The target is dihydroneopterin triphosphate 2'-epimerase from Gammaproteobacteria.

Target sequence: MPRLEPGMARIRVKDLRLRTFIGIKEEEILNKQDVLINLTILYPAADAVEVNDIEHALNYRTITKAIIRHVEENRFALLERMTQEILDLVMENPAVRYAEVEVDKPHALRFAESVSITLAGHR

Starting minibinder sequence: GESTEEKFDKILDEAEKINYSKRVVFVAFLSKMGAEPDEVKELLKAFKKIDKKNLSDKDFLKALLEAYKKIKKKKKKKKKQ

The two are predicted to dock like this:
Amino acid sequence: MPRLEPGMARIRVKDLRLRTFIGIKEEEILNKQDVLINLTILYPAADAVEVNDIEHALNYRTITKAIIRHVEENRFALLERMTQEILDLVMENPAVRYAEVEVDKPHALRFAESVSITLAGHR
Amino acid sequence: GESTEEKFDKILDEAEKINYSKRVVFVAFLSKMGAEPDEVKELLKAFKKIDKKNLSDKDFLKALLEAYKKIKKKKKKKKKQ
């Protein structure tokens, strides 16, 4: 995780819970599972702070809506590919300088809380 | 709007590039085609039969596409009734 430098902001989307098809087992192909998505996004925020204008703030609602639509409208085989596709959606916003996406598959292993994949991108 | 042919080519291109297992290719097919739950159930039955043949990725995808087209055609007939 890069250091947060002056003039930059960090937004976190914490534990976005969605249901989708993830995996290659028959029960996973036929039945939806919960996934938890955690985002960290670094972006320049000096203008939004100074002019108090929504046009200069990061539109995290639009980013989140795109992720929800993508996850709920598709199905996924590999957790790594699902995570990369979400990261790609976040990075489509040109204001995003760094993003980190973690996707948890709760109860994917017996006796573990979850299995997760974390991917990051920068500009 | 992607055509069915464009979706097929993209799936095949990726499958050949990475040498994914047949189950991974099948899930990608379901996703790209936007198969509905009833269609997924029928396609899974077809997949099990097709998978046993140990086809190339290209022939495997062709067989899945033909199965999908038959399912869509059957649903179209039921809608007209």

All structures and binding effects described here are computed predictions, with no experimental measurement behind them.

The first step gives the binder glutamate in place of Ser31 and glutamine in place of Leu44. Ser31, in helix 1, rests against target Arg75 and hydrogen-bonds to its backbone; Leu44, in helix 2, meets target Glu26 and Leu30. The pair is likely a large setback. Glu31 touches target Asn74 and Arg75 without the hydrogen bond, and the polar Gln44 loses target Leu30. Either loss could be responsible, and the starting sequence remains the working design.

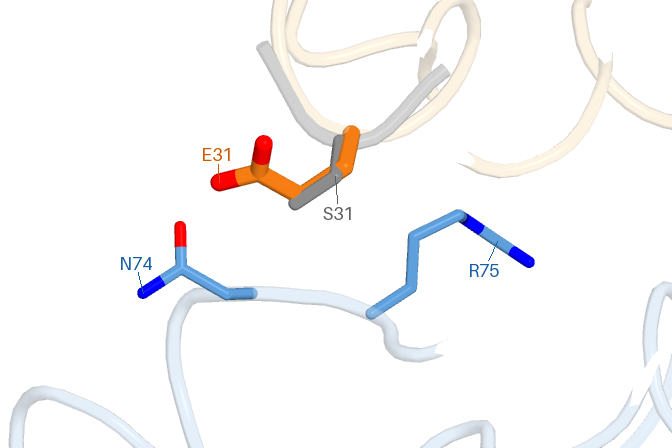
Glutamate in place of Ser31 beside target Asn74 and Arg75, with the old side chain gray, the new one orange and target residues blue. Dashes in these pictures mark polar contacts in a single prediction; a bond that most other predictions lack is treated as absent in the text.

Next come tyrosine in place of Val24, which touches target Ala77, and alanine in place of Phe26, which touches target Ile29. The thing to know about these substitutions is that they greatly weaken the predicted interaction. The binder can no longer be placed reliably. Tyrosine may crowd its site, or alanine may leave too little nonpolar surface.

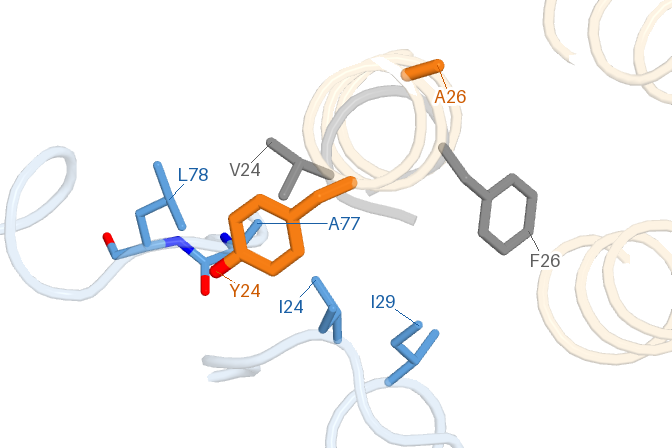
Tyrosine in place of Val24 and alanine in place of Phe26, near target Ile24, Ile29, Ala77 and Leu78.

Here alanine in place of Leu30 and aspartate in place of Val40 are examined; both original residues lie against target Arg75. Predicted binding is sharply diminished, and the binder's position is again uncertain. Aspartate might seem a natural partner for arginine, but arginine also has a hydrocarbon stem, which nonpolar neighbors may suit better.

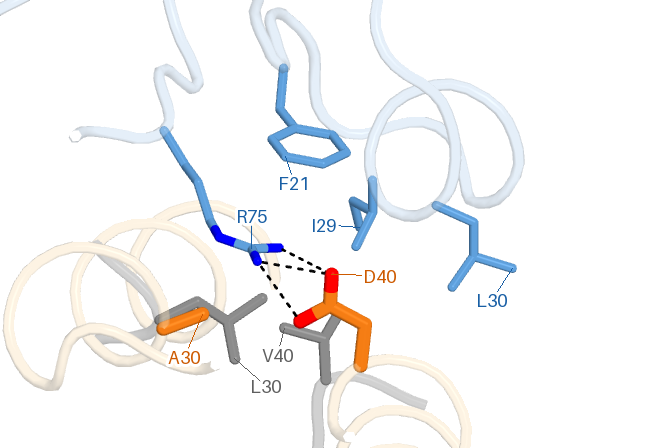
Alanine in place of Leu30 and aspartate in place of Val40, near target Ile29, Leu30 and Arg75.

The next step puts glutamate in place of Ala28 and lysine in place of Gly34, neither of which has a steady target partner. Owing to these substitutions, the modelled complex strengthens. Lys34, in the loop after helix 1, hydrogen-bonds to target Asn74 and the backbone of Glu73, while Glu28 just reaches target Arg81. Both plausibly help by extending the polar edge of the interface, and this becomes the working design.

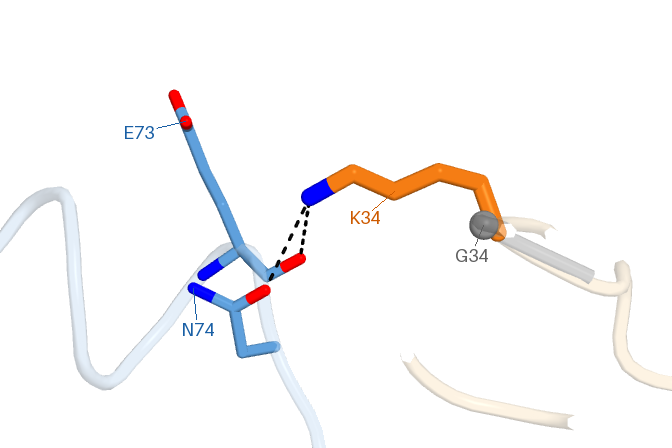
Lysine in place of Gly34, with target Glu73 and Asn74.

Arginine in place of Lys22, which has no lasting target contact, comes with alanine in place of Val40, which now only grazes target Ile29, Leu30 and Arg75. This binder is a much weaker predicted hit than the working design, with no dependable binding arrangement. Such light contacts hardly explain the loss, though Val40 may help brace the binder's own helices.

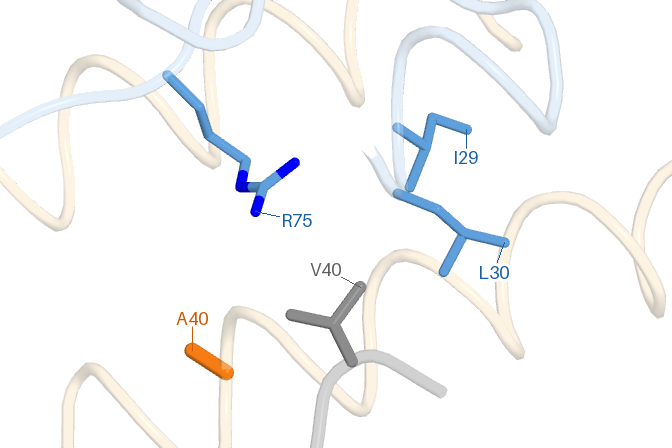
Alanine in place of Val40, laid onto the earlier design's pose near target Ile29, Leu30 and Arg75.

Aspartate in place of Glu14 shortens a side chain that forms a salt bridge with target Arg81, and leucine in place of Phe26 alters the contact with target Ile29. The pair is likely a wash. The bridge disappears and Leu26 only brushes Ile29, while binder Ser31 gains a hydrogen bond to target Asn74. The bridge seems dispensable, or its loss is offset; neither substitution is kept.

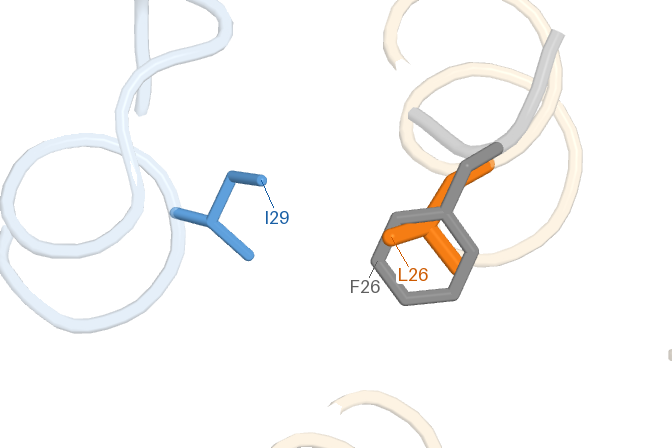
Leucine in place of Phe26, beside target Ile29.

Methionine in place of Ile18, which does not engage the target, accompanies alanine in place of Val27, which nestles among target Ile24, Ile29, Arg75, Phe76 and Ala77. Together they weaken the predicted interaction. Met18 finds no partner, and Ala27 reaches only Ile24 and Ala77. An underfilled hydrophobic hollow is the probable cause.

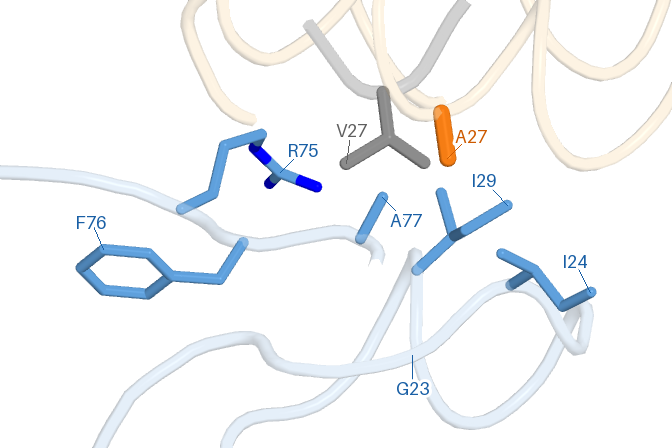
Alanine in place of Val27, among target Ile24, Ile29, Arg75, Phe76 and Ala77.

Glutamine in place of Phe26 and threonine in place of Val40 introduce polar groups where the binder meets target Ile29 and skims Leu30 and Arg75. Predicted binding is diminished. Thr40 keeps valine's light contacts, but Gln26 leaves Ile29, and binder Arg23 loses its hydrogen bond to the backbone of target Ile24. One or both positions seem to prefer nonpolar side chains.

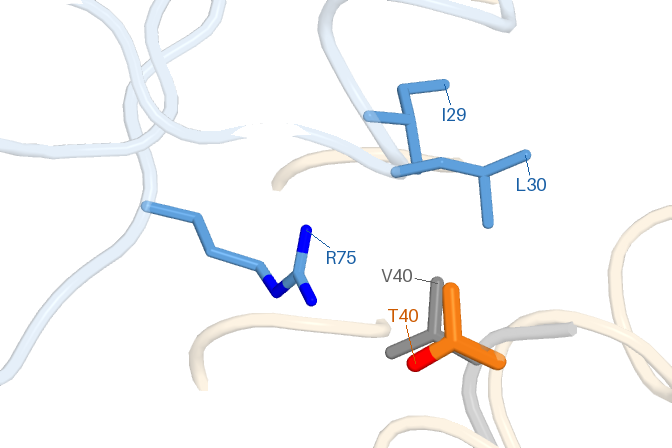
Threonine in place of Val40, near target Ile29, Leu30 and Arg75.

Asparagine in place of Arg23, which both touches and hydrogen-bonds to target Ile24, is paired with isoleucine in place of Leu44, the neighbor of target Glu26 and Leu30. The modelled complex stays about as strong as before. Asn23 still touches Ile24 without the bond, and Ile44 preserves leucine's partners. Packing may be what matters most here, and the working design is unchanged.

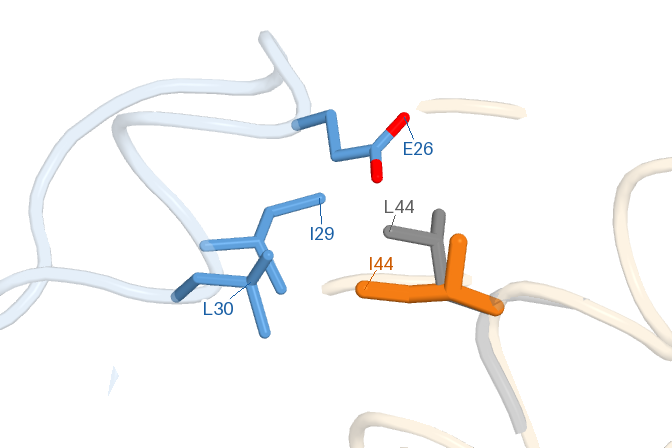
Isoleucine in place of Leu44, near target Glu26, Ile29 and Leu30.

Glutamate in place of Lys34 reverses the charge beside target Glu73 and Asn74, while methionine in place of Leu44 changes the contact with target Glu26 and Leu30. The result is a weaker predicted hit. Glu34 loses lysine's hydrogen bonds, Met44 trades target Leu30 for Ile29, and binder Ser31 loses its backbone bond. Glutamate cannot donate hydrogen bonds as lysine does, which may account for part of the decline.

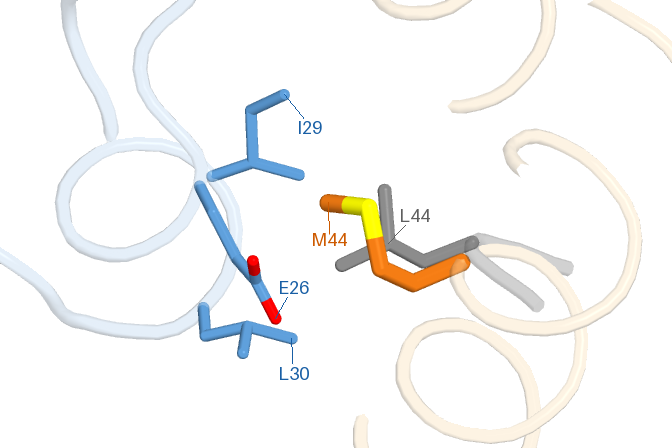
Methionine in place of Leu44, near target Glu26, Ile29 and Leu30.

Tyrosine in place of Arg23, beside target Ile24, comes with leucine in place of Val27, in the hydrophobic hollow. The combination is likely a major setback. Tyr23 touches target Ile24 and Ile29 without the hydrogen bond, Leu27 retains only Ile29 and Ala77, and binder Val24 and Phe26 lose their contacts. The added bulk may keep helix 1 from seating closely.

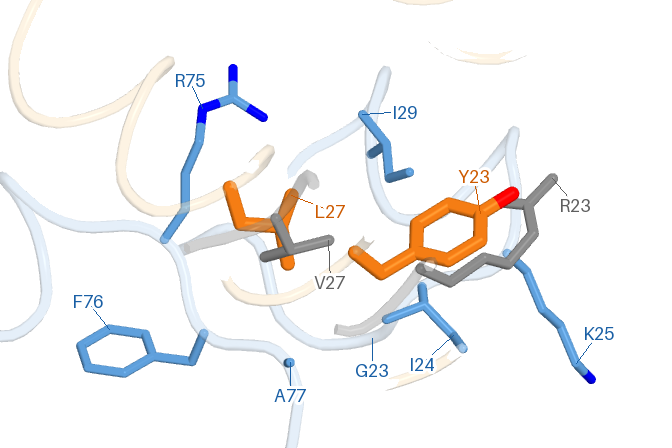
Tyrosine in place of Arg23 and leucine in place of Val27, near target Ile24, Ile29, Phe76 and Ala77.

Alanine in place of Val27 returns to the hollow, now with valine in place of Ser31, the hydrogen-bonding partner of target Arg75. These substitutions greatly weaken the predicted interaction. The binder shifts, Ala27 again reaches only target Ile24 and Ala77, and Val31 touches Arg75 and Phe76 but has no side-chain donor. Losing the polar anchor probably compounds the poor filling.

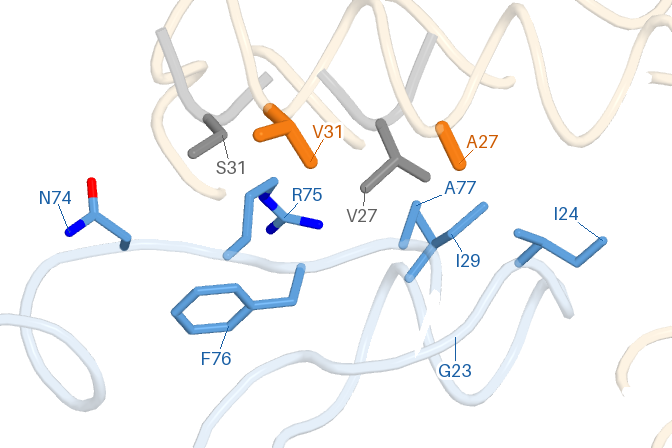
Alanine in place of Val27 and valine in place of Ser31, near target Ile24, Arg75, Phe76 and Ala77.

Here asparagine in place of Ser31, at target Arg75, is examined with arginine in place of the unengaged Lys22. Predicted binding is enhanced, and this becomes the working design. Asn31 keeps the backbone bond to Arg75 and also lies against and hydrogen-bonds to target Asn74, so its longer amide probably supplies the gain. Arg22 has no steady partner, and its acceptance here casts suspicion on Ala40 in their earlier pairing.

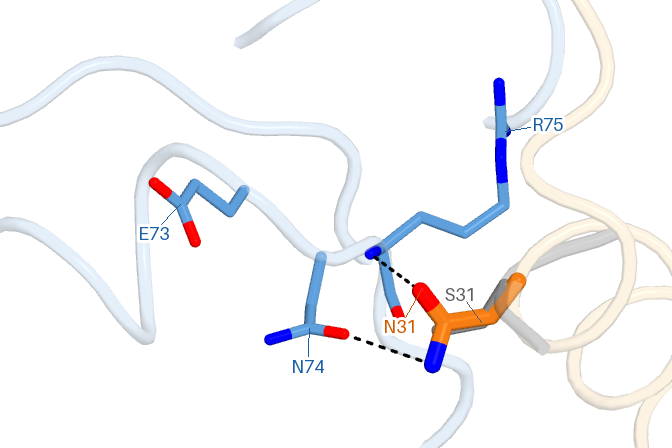
Asparagine in place of Ser31, with target Glu73, Asn74 and Arg75.

Phenylalanine in place of Lys10 and threonine in place of Glu36 change helix 1 and the following loop at sites without stable target contacts. The modelled complex holds much as before. Neither new residue engages the target, which presumably explains the indifference, and neither is retained.

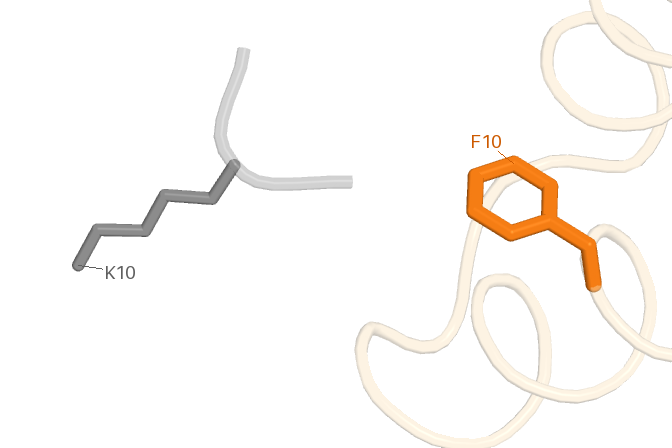
Phenylalanine in place of Lys10, with the old binder laid onto the new pose and no target residue close enough to draw.

Isoleucine in place of Val24, which now touches target Ala77 and Leu78, joins alanine in place of Val40, at the fringe of target Ile29, Leu30 and Arg75. This binder is a far weaker predicted hit and cannot be positioned with confidence. Both variants carrying Ala40 have behaved this way, suggesting a supporting role for valine.

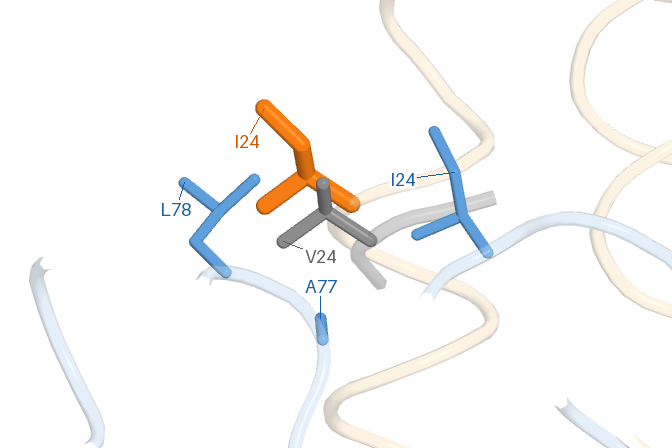
Isoleucine in place of Val24, laid onto the earlier design's pose near target Ile24, Ala77 and Leu78.

Methionine in place of Val25 and alanine in place of Lys76, in helix 3, replace residues with no steady hold on the target. The pair likely makes little difference. Both sites stay unengaged, and the salt bridge to target Arg81 passes from binder Glu28 to Glu14, suggesting that either acid can serve. The working design stands.

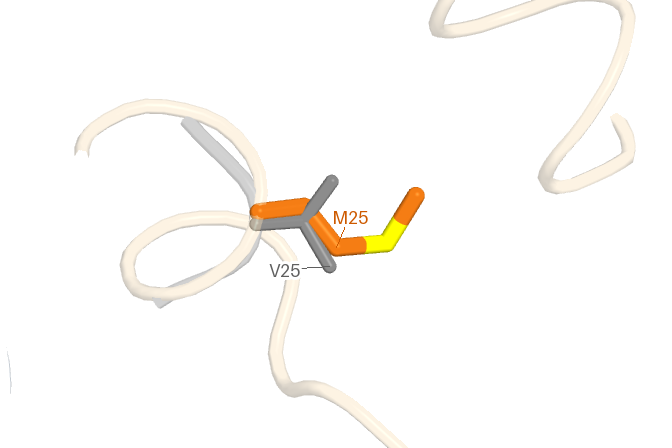
Methionine in place of Val25, with no target residue close enough to draw.

Glutamate in place of Asp9, which has no target partner, accompanies serine in place of Asn31, which grips target Asn74 and Arg75. The thing to know about this pair is that it weakens the predicted interaction. Glu9 remains unengaged, and Ser31 keeps Arg75 but loses Asn74, the likely source of the decline.

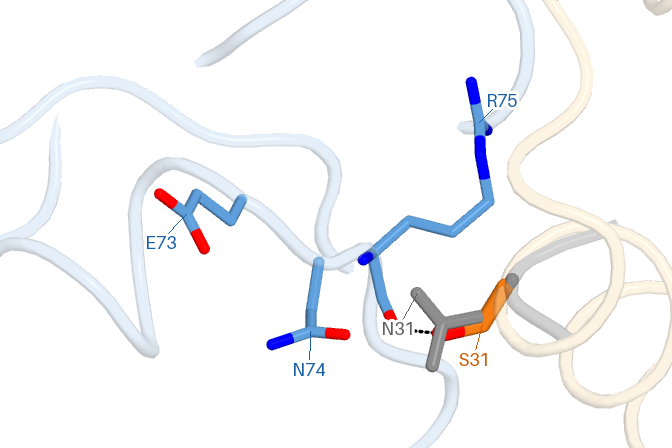
Serine in place of Asn31, with target Glu73, Asn74 and Arg75.

Glutamate in place of Asp9 is next examined with isoleucine in place of Val24, the partner of target Ala77 and Leu78. Predicted binding is essentially unaffected. Ile24 keeps both contacts, though binder Glu28 loses its salt bridge. Neither substitution is kept, but their tolerance points to Ser31 and Ala40 as the causes of the respective earlier losses.

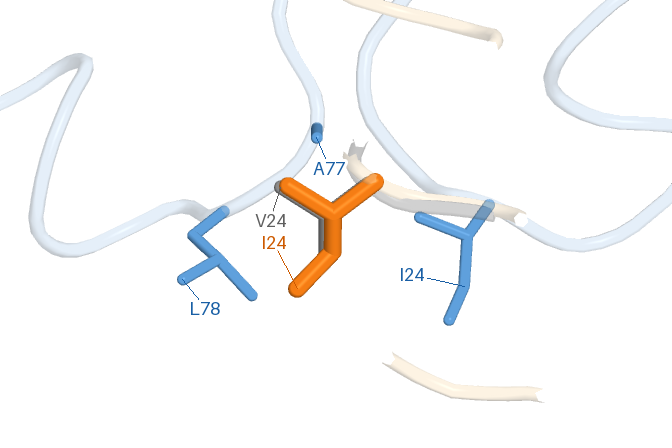
Isoleucine in place of Val24, near target Ile24, Ala77 and Leu78.

Serine in place of Asn31, at target Asn74 and Arg75, is combined with alanine in place of the unengaged Lys79. Owing to this pair, the modelled complex weakens. Ala79 finds no partner, while Ser31 hydrogen-bonds to both target residues but does not fit closely against Asn74. Asparagine's advantage may therefore lie in its snug fit as well as its bonds.

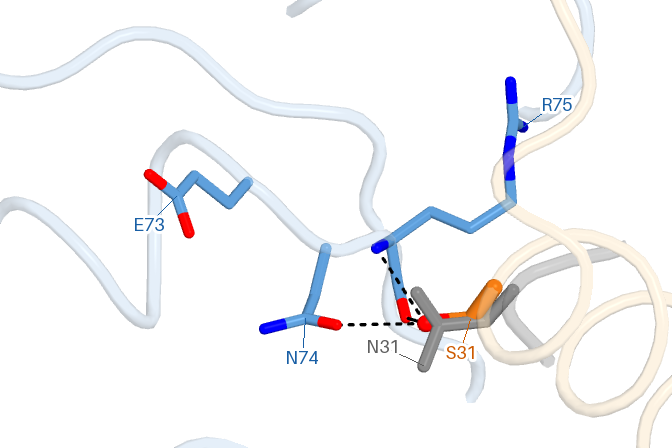
Serine in place of Asn31, beside target Glu73, Asn74 and Arg75.

The best design overall carries Arg22, Glu28, Asn31 and Lys34. It is predicted to bind far better than the start, through a confidently modelled interface.

Final sequence: GESTEEKFDKILDEAEKINYSRRVVFVEFLNKMKAEPDEVKELLKAFKKIDKKNLSDKDFLKALLEAYKKIKKKKKKKKKQ

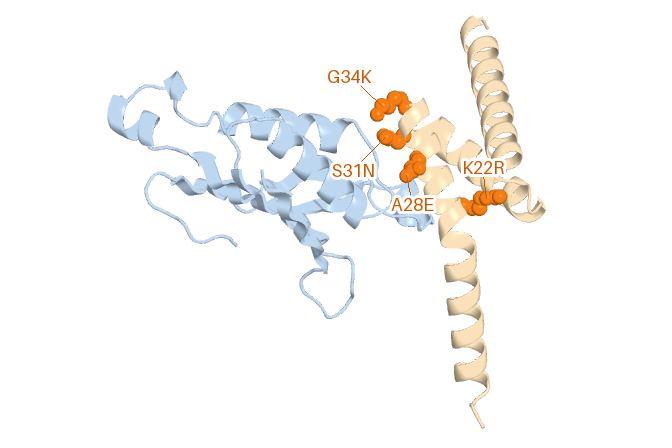
The final complex, with the target pale blue, the binder pale orange and side chains that differ from the start as orange spheres.

The predictions favor a binder whose first helix sets Val27 among target Ile24, Ile29, Arg75, Phe76 and Ala77. Around it, they favor valine or isoleucine at binder position 24 against target Ala77 and Leu78, phenylalanine or leucine at 26 against Ile29, and leucine at 30 against Arg75. In helix 2, they favor valine at 40 and leucine or isoleucine at 44, while Lys48 forms a salt bridge with target Glu26.

At the polar edge, the predictions favor Asn31 and Lys34, which hydrogen-bond along target Glu73 to Arg75; an acid near target Arg81 is compatible but appears less critical. They disfavor shrinking or enlarging Val27, shrinking or charging Val40, adding aromatic bulk at 23 or 24, and removing the donors at 31 and 34, although each of these changes was tested only alongside another.